Side-chain preferences of a nanobody against a Streptomyces barrel-like protein

A phenylalanine flanked by alanine and glycine marked the site examined here, on a strand whose small residues leave the backbone accessible. The target was an allene oxide cyclase barrel-like domain-containing protein from Streptomyces, possibly a single domain of it, and the binder was a nanobody. All structures and changes in binding were computed, and none was checked by experiment.

Target sequence: MSKVTNSGTGDTSGLPELSILDGRHRLAVHGLTIHQDSFTIRYTITPPLPGGDDEASILLFLEAEDDLGRTYSDWGGAFGRSPDGTHTDGSITGQPAVAAGAGEIRARITFLRDGEEFPYALTLPLP

Starting nanobody: QVQLVESGGGLVQPGGSLRLSCAASGFSFADSSYLDLGWFRQAPGQGLEAVAAIFGSDGSTYYADSVKGRFTISRDNSKNTLYLQMNSLRAEDTAVYYCAAVIYLPGRNMFLLRYWGQGTLVTVSS

Folding the sequences together gives this model.
């Protein structure tokens, strides 16, 4: 499966935006929230993923590490089509707590669709 | 045709309470015990957050850590209505609240929203 895995180097916002799912959608990260025991990545997908009455077979997984070598695993989340229908809103959470002194999270978000994996790499700066 | 209609939102001071209601039509909670039901919220510029859910298989509940001890989800199958009692409200609870019928994705603690309403605005402000 051919995939685009790099965020643009000219992105001055510091938050990645990627072409996903064979270029049919764009994923944009809109936030990274650090909790006492976890972190949450907030994102949108445009155009929206299939949903509603059409059973969606898409699952998302998170795998992550930091620049200090600590690894983080998937703790779940939620996604669904926005109320105005223009995009998918979502969030996904990793655990455990972000290591003190870490400068970035190196995340891999994998979409599973009909048994096929579509992995994408994201680098998220830490405050 | 499935509809979920939220009500009960409004302006409230910090520390106050609200009760949200969600009237369902087009399906029956009593006849659809395989469906999971939940409240989700979205503040301006933020992602979608699961607030609370009640699982159709056994009636067990989920609460986000940010609301545990303050919010209570419940349902009344005879009235086909889902509720969210919100106590000790804080400014960070300000959001549009959506009632949703969801599929829980095993092993991932992920919710896929199948049906949801137009939302009801809760504003917590002095």
């Amino acid at each position: 499966m051919s995939k685009v895995t790099n965020s643009g180097t000219g992105d001055t916002s510091g938050l990645p935006e990627l072409s996903i799912l064979d270029g049919r959608h764009r994923l944009a990260v809109h936030g990274l929230t650090i909790h006492q025991d976890s972190f949450t990545i907030r994102y949108t997908i445009t155009p929206p993923l299939p949903g509603g009455d059409d059973e969606a077979s898409i699952l998302l997984f998170l795998e992550a590490e930091d620049d200090l070598g600590r690894t983080y695993s998937d703790w779940g989340g939620a996604f669904g089509r926005s109320p105005d229908g223009t995009h998918t809103d979502g969030s996904i959470t990793g655990q455990p707590a972000v290591a003190a002194g870490a400068g970035e999270i190196r995340a891999r978000i994998t979409f599973l669709r009909d048994g096929e994996e579509f992995p994408y790499a994201l680098t998220l700066p830490l405050p | 045709q499935v509809q979920l209609v939220e009500s009960g939102g409004g302006l409230v001071q910090p520390g106050g309470s609200l009760r949200l209601s969600c009237a369902a039509s087009g399906f029956s909670f009593a006849d659809s015990s395989y469906l999971d039901l939940g409240w989700f919220r979205q503040a301006p510029g933020q992602g979608l957050e699961a607030v609370a859910a009640i699982f159709g298989s056994d009636g067990s509940t989920y609460y986000a850590d940010s609301v545990k001890g303050r919010f209570t989800i419940s349902r009344d199958n005879s009235k086909n209505t889902l509720y969210l009692q919100m106590n000790s409200l804080r400014a960070e609870d300000t959001a549009v609240y959506y009632c949703a019928a969801v599929i829980y994705l095993p092993g991932r603690n992920m919710f896929l929203l199948r049906y949801w309403g137009q939302g009801t605005l809760v504003t917590v402000s002095s």

Residues are numbered sequentially along each chain, not by an antibody scheme. In the starting model, Asn109 and Phe111 of the binder's CDR3 loop paired backbone to backbone with the target strand carrying Gly77 and that phenylalanine, Phe79. In the binder's framework, Leu48 hydrogen-bonded to target Ser91, and Trp116 rested against target Arg81.

The first mutant combined Leu112 to Phe with Leu113 to Gln in CDR3. Leu112 had lain against target Phe79, while Leu113 only grazed Phe79 and Gly80. The predicted effect on binding was detrimental. The mutant could not be placed confidently on the target, and neither mutation could be blamed alone.

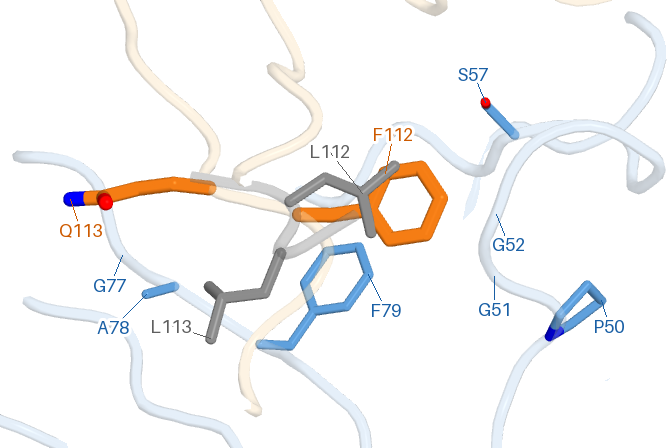
Leu112 to Phe and Leu113 to Gln near target Gly52 and Phe79, with old side chains in gray, new ones in orange and target residues in blue. Dashes in these pictures mark polar contacts in a single prediction; the description keeps to bonds found in a majority of the models.

Arg108 to Trp replaced a CDR3 residue that leaned on target Phe61 and formed a salt bridge with target Asp74. In the calculations, it appeared to impair binding. No reliable pose emerged, but a rigid, neutral ring may have suited this partly acidic patch less well than a flexible cation.

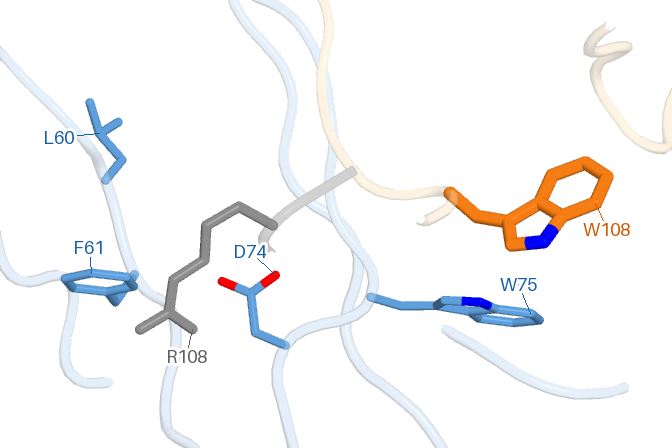
Arg108 to Trp, laid onto the earlier pose beside target Phe61 and Asp74.

Leu112 to Val shortened a binder side chain in contact with target Phe79. With valine in place, the binder was predicted to underperform the starting design, still the best so far. Its placement was uncertain, although valine plausibly lacked the reach to cover the aromatic ring.

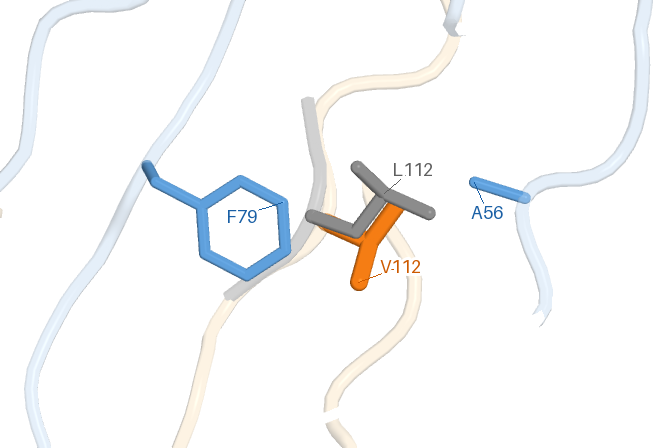
Leu112 to Val, superimposed on the earlier pose near target Ala56 and Phe79.

Leu35 to Lys in CDR1 was paired with Arg114 to Leu in CDR3. Leu35 had no persistent target contact, whereas Arg114 hydrogen-bonded to the backbone of Gly52 in a target loop. The computed effect was strongly favorable, and both mutations were carried forward. Lys35 also lacked a steady partner, Leu114 brushed target Gly52 and Asp53, and binder Phe111 gained packing against target Ala78. These modest changes did not explain so large a gain or show which mutation supplied it.

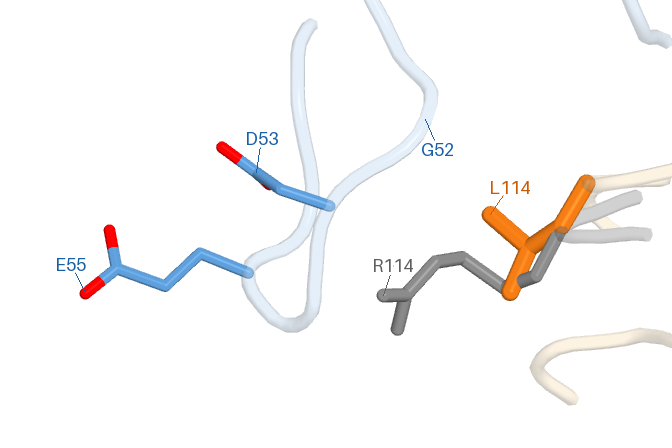
Arg114 to Leu beside target Gly52, Asp53 and Glu55.

Leu113 to Ile altered a CDR3 residue whose backbone now paired with that of target Phe79. The mutation was predicted to impair binding severely. The pairing survived, but binder Leu48 lost its packing against target Ala78, as did binder Trp116 against target Asp89. A different side-chain shape here may have disturbed the seating of the framework.

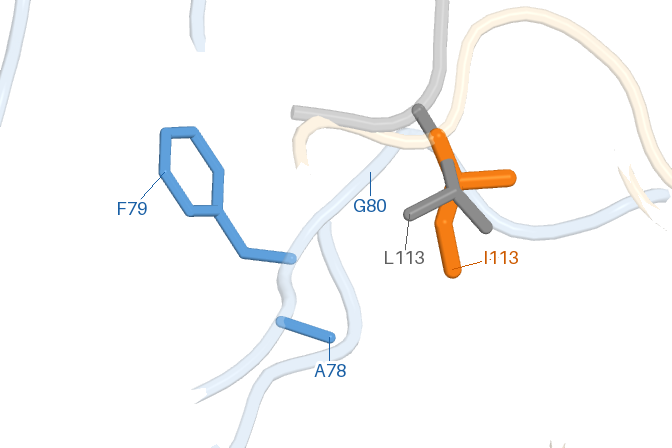
Leu113 to Ile alongside target Ala78, Phe79 and Gly80.

Asn109 to Met and Met110 to Tyr were introduced together in CDR3. Asn109 had hydrogen-bonded to the target backbone at Trp75 and Gly77, and Met110 had covered target Gly76 through Phe79 as well as Ile92. With both in place, the modelled binder fell far below the best design so far and had no dependable pose. Loss of the amide or crowding by tyrosine could each have been responsible.

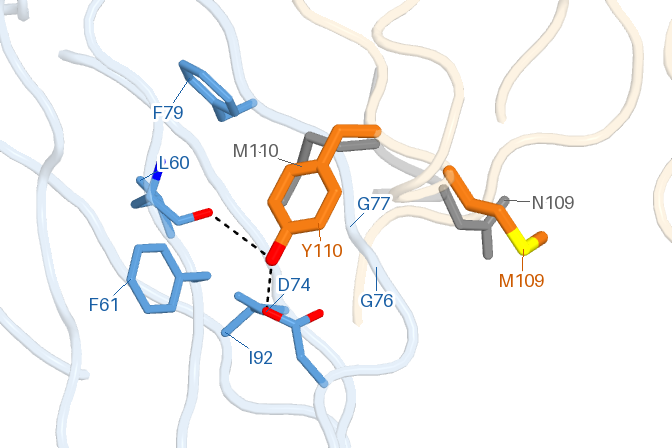
Asn109 to Met and Met110 to Tyr near target Gly76, Gly77, Phe79 and Ile92.

Another CDR3 mutant joined Ile103 to Arg with Met110 to Leu. Ile103 had no stable contact, while Met110 lay across the target strand. The predicted effect was favorable, and the pair was retained. Leu110 covered a smaller patch, target Gly77 and Phe79, Arg103 had no consistent partner in this model, and binder Tyr115 gained contact with target Gly52. Leucine may have fitted more neatly, or arginine may have complemented the acidic target, but their contributions were not separated.

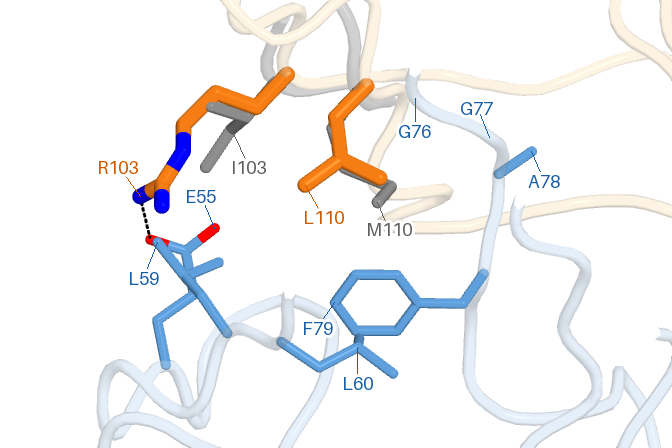
Ile103 to Arg and Met110 to Leu with target Glu55, Leu59, Gly77 and Phe79.

Leu114 to Tyr changed a CDR3 residue that by then touched target Gly52 and paired with its backbone. It appeared to have essentially no effect on predicted binding and was not kept. The binder adopted a different pose, with Tyr114 against target Leu59, Leu60, Gly76, Gly77 and Phe79 and bonded to the Gly77 backbone. The tie therefore said little about tyrosine in the original arrangement.

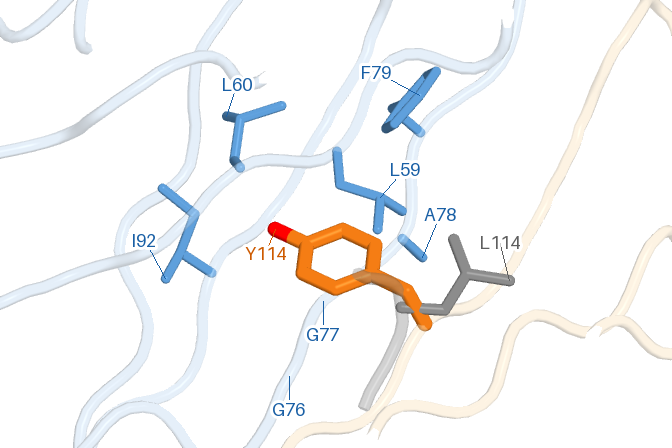
Leu114 to Tyr near target Leu59, Gly77 and Phe79, with the old binder laid onto the new pose.

Phe111 to Trp enlarged the CDR3 residue that paired with target Gly77 and Phe79 and lay over Ala78. With tryptophan in place, the binder was predicted to outbind the best design so far, which it replaced. The same contacts persisted, and the broader ring probably covered the small alanine more fully. The gain came although binder Phe40 lost contact with target Ala78 and binder Arg108 lost its salt bridge, suggesting that this bridge was dispensable.

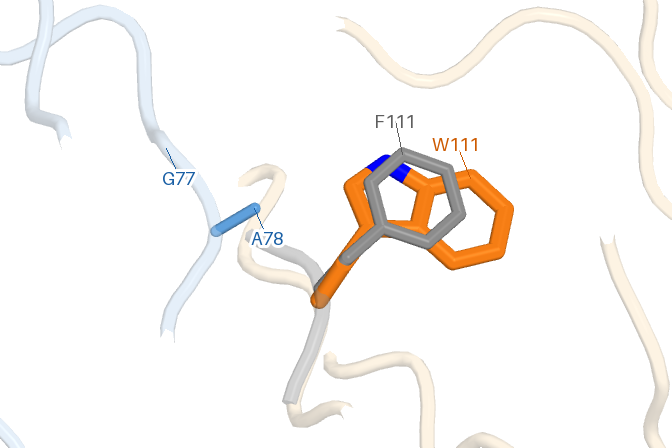
Phe111 to Trp over target Gly77 and Ala78.

Leu105 to Tyr affected a CDR3 contact with Leu59 on a target strand. Its computed effect was favorable, and it was carried forward. Tyr105 still met Leu59, perhaps offering it a wider surface. Elsewhere, binder Phe40 regained target Ala78, while binder Leu112 and Tyr115 parted from target Leu59 and Gly52, respectively, so the benefit may not have been purely local.

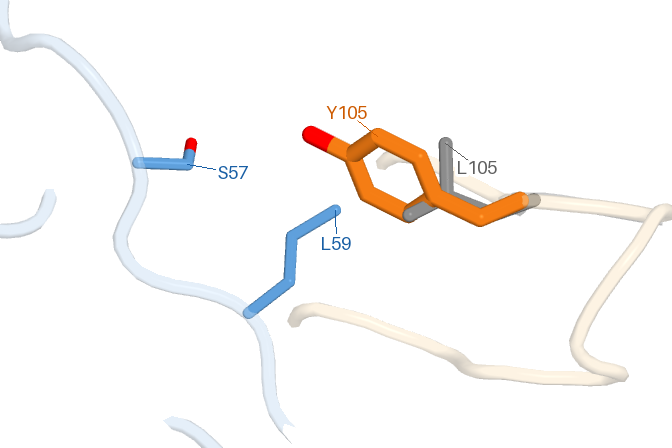
Leu105 to Tyr beside target Ser57 and Leu59.

Trp111 to Ile removed the binder's ring from above target Ala78. The mutation was predicted to weaken binding greatly. Ile111 kept the backbone pairing and the Ala78 contact, and binder Leu110 reached target Leu60. However, binder Leu48 left Ala78, and binder Arg103 lost a hydrogen bond it had by then formed with target Ser57. A compact, branched group apparently could not substitute for a flat aromatic one.

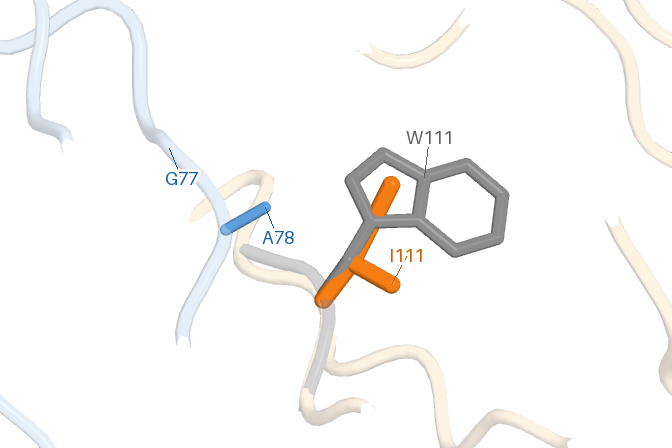
Trp111 to Ile over target Gly77 and Ala78.

Lys35 to Arg accompanied Leu110 to Gln. The CDR1 lysine had no lasting contact, whereas the CDR3 leucine sat against target Leu59, Gly77 and Phe79. With these mutations, the binder was expected to underperform the best design so far. Arg35 remained without a steady partner, while Gln110 kept Phe79 and hydrogen-bonded to the target Leu60 backbone. That bond may not have repaid the cost of burying an amide, though a role for Arg35 could not be excluded.

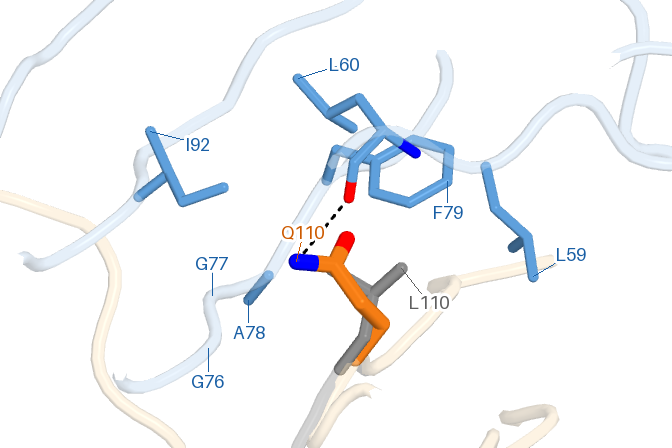
Leu110 to Gln among target Leu59, Leu60, Gly77 and Phe79.

Asn109 to Asp placed a charge on the CDR3 residue bonded to the target backbone at Trp75 and Gly77. The predicted effect was strongly detrimental, and no trustworthy pose was obtained. Asparagine's side chain can donate a hydrogen bond to a backbone carbonyl, whereas those of aspartate and the earlier methionine cannot, which may explain both results.

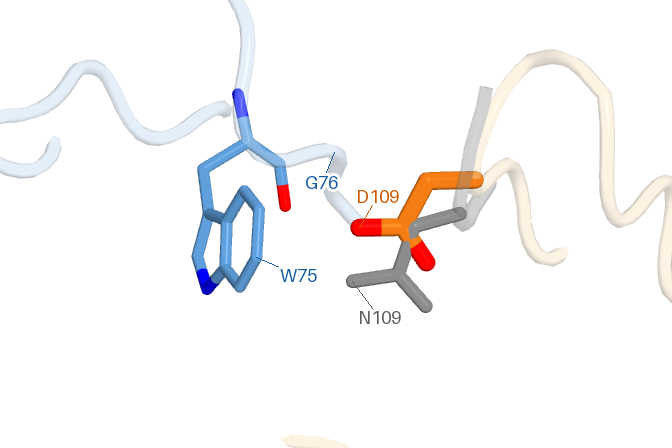
Asn109 to Asp, laid onto the earlier pose beside target Trp75 and Gly76.

Leu112 to Pro again changed the binder leucine resting on target Phe79. In the model, it appeared to impair binding severely. Pro112 held no steady contact and the pose shifted, separating binder Arg103 from target Ser57 and binder Leu110 from target Gly77. Proline probably both removed leucine's packing and distorted the paired segment.

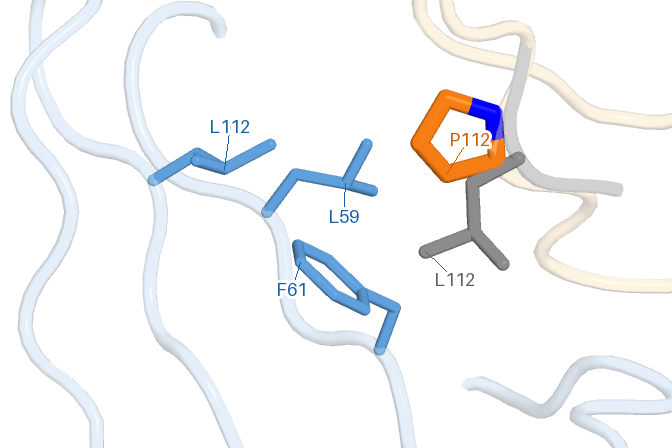
Binder Leu112 to Pro near target Leu59, Phe61 and the target's own Leu112, with the old binder laid onto the new pose.

Leu113 to Phe enlarged a CDR3 residue that both touched target Phe79 and paired with its backbone. With phenylalanine in place, predicted binding fell far short of the best design so far. Phe113 preserved those contacts and added target Ala78, which binder Phe40 lost. As with isoleucine, reshaping this side chain seemed to cost framework packing.

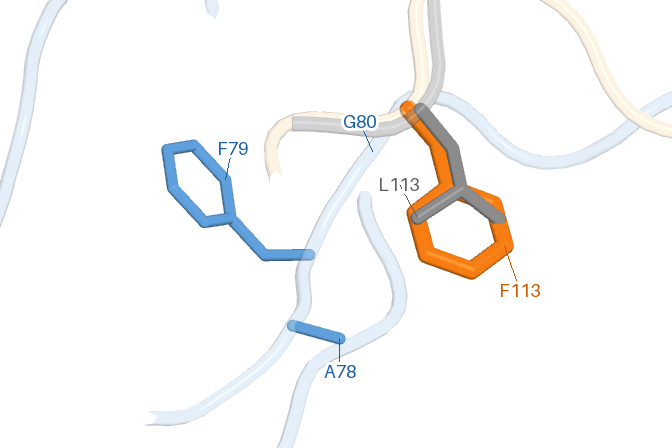
Leu113 to Phe alongside target Ala78, Phe79 and Gly80.

Trp111 to Gln was combined with Leu114 to His in CDR3. Trp111 had paired with the target strand and covered Ala78, while Leu114 only skimmed target Gly52 and Asp53. The computed effect was strongly detrimental, and the binder's position was unresolved. Loss of the ring would fit the result with isoleucine at 111, although histidine may also have contributed.

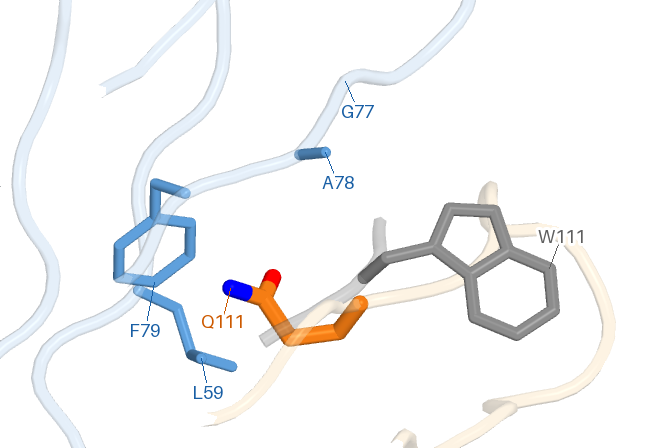
Trp111 to Gln, superimposed on the earlier pose near target Leu59, Gly77, Ala78 and Phe79.

The best design overall carried Leu35 to Lys, Ile103 to Arg, Leu105 to Tyr, Met110 to Leu, Phe111 to Trp and Arg114 to Leu. It ranked far above the start in predicted binding, and its interface was modelled with confidence.

Final nanobody: QVQLVESGGGLVQPGGSLRLSCAASGFSFADSSYKDLGWFRQAPGQGLEAVAAIFGSDGSTYYADSVKGRFTISRDNSKNTLYLQMNSLRAEDTAVYYCAAVRYYPGRNLWLLLYWGQGTLVTVSS

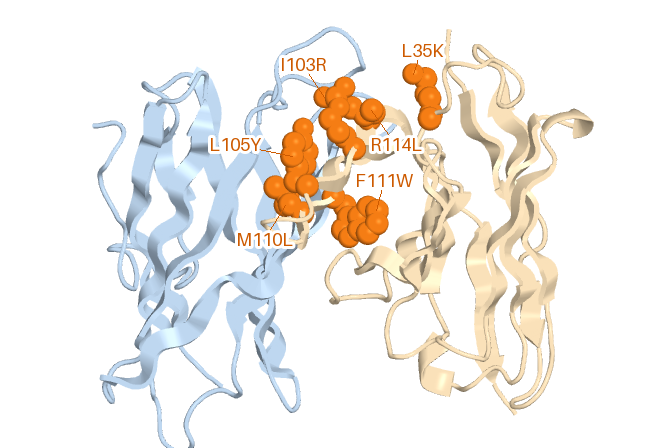
The final complex, with the target in pale blue, the binder in pale orange and side chains that differ from the start as orange spheres.

Taken together, the predictions favored a binder whose residues 109, 111 and 113 paired with the target backbone at Gly77 and Phe79. Along that segment they preferred asparagine as a hydrogen-bond donor at 109, a broad aromatic ring at 111, and leucine at 112 and 113. Leucine also suited 110, although it was tested only in combination. At the flanks, they favored binder Tyr105 against target Leu59 and binder Arg108 against target Phe61. Binder Arg103 ultimately bonded to target Asp53 and Ser57, but its benefit, like that of Lys35 and Leu114, was never isolated. The framework completed the interface, chiefly with Phe40 and Leu48 on target Ala78 and Trp116 around target Arg81.

The predictions disfavored tryptophan at binder position 108, an acid at 109, loss of the ring at 111, valine or proline at 112, and isoleucine or phenylalanine at 113. Several poorly ranked mutants kept their backbone hydrogen bonds, so the favored arrangement appeared to be strand pairing with side chains shaped to let the framework settle against the target as well.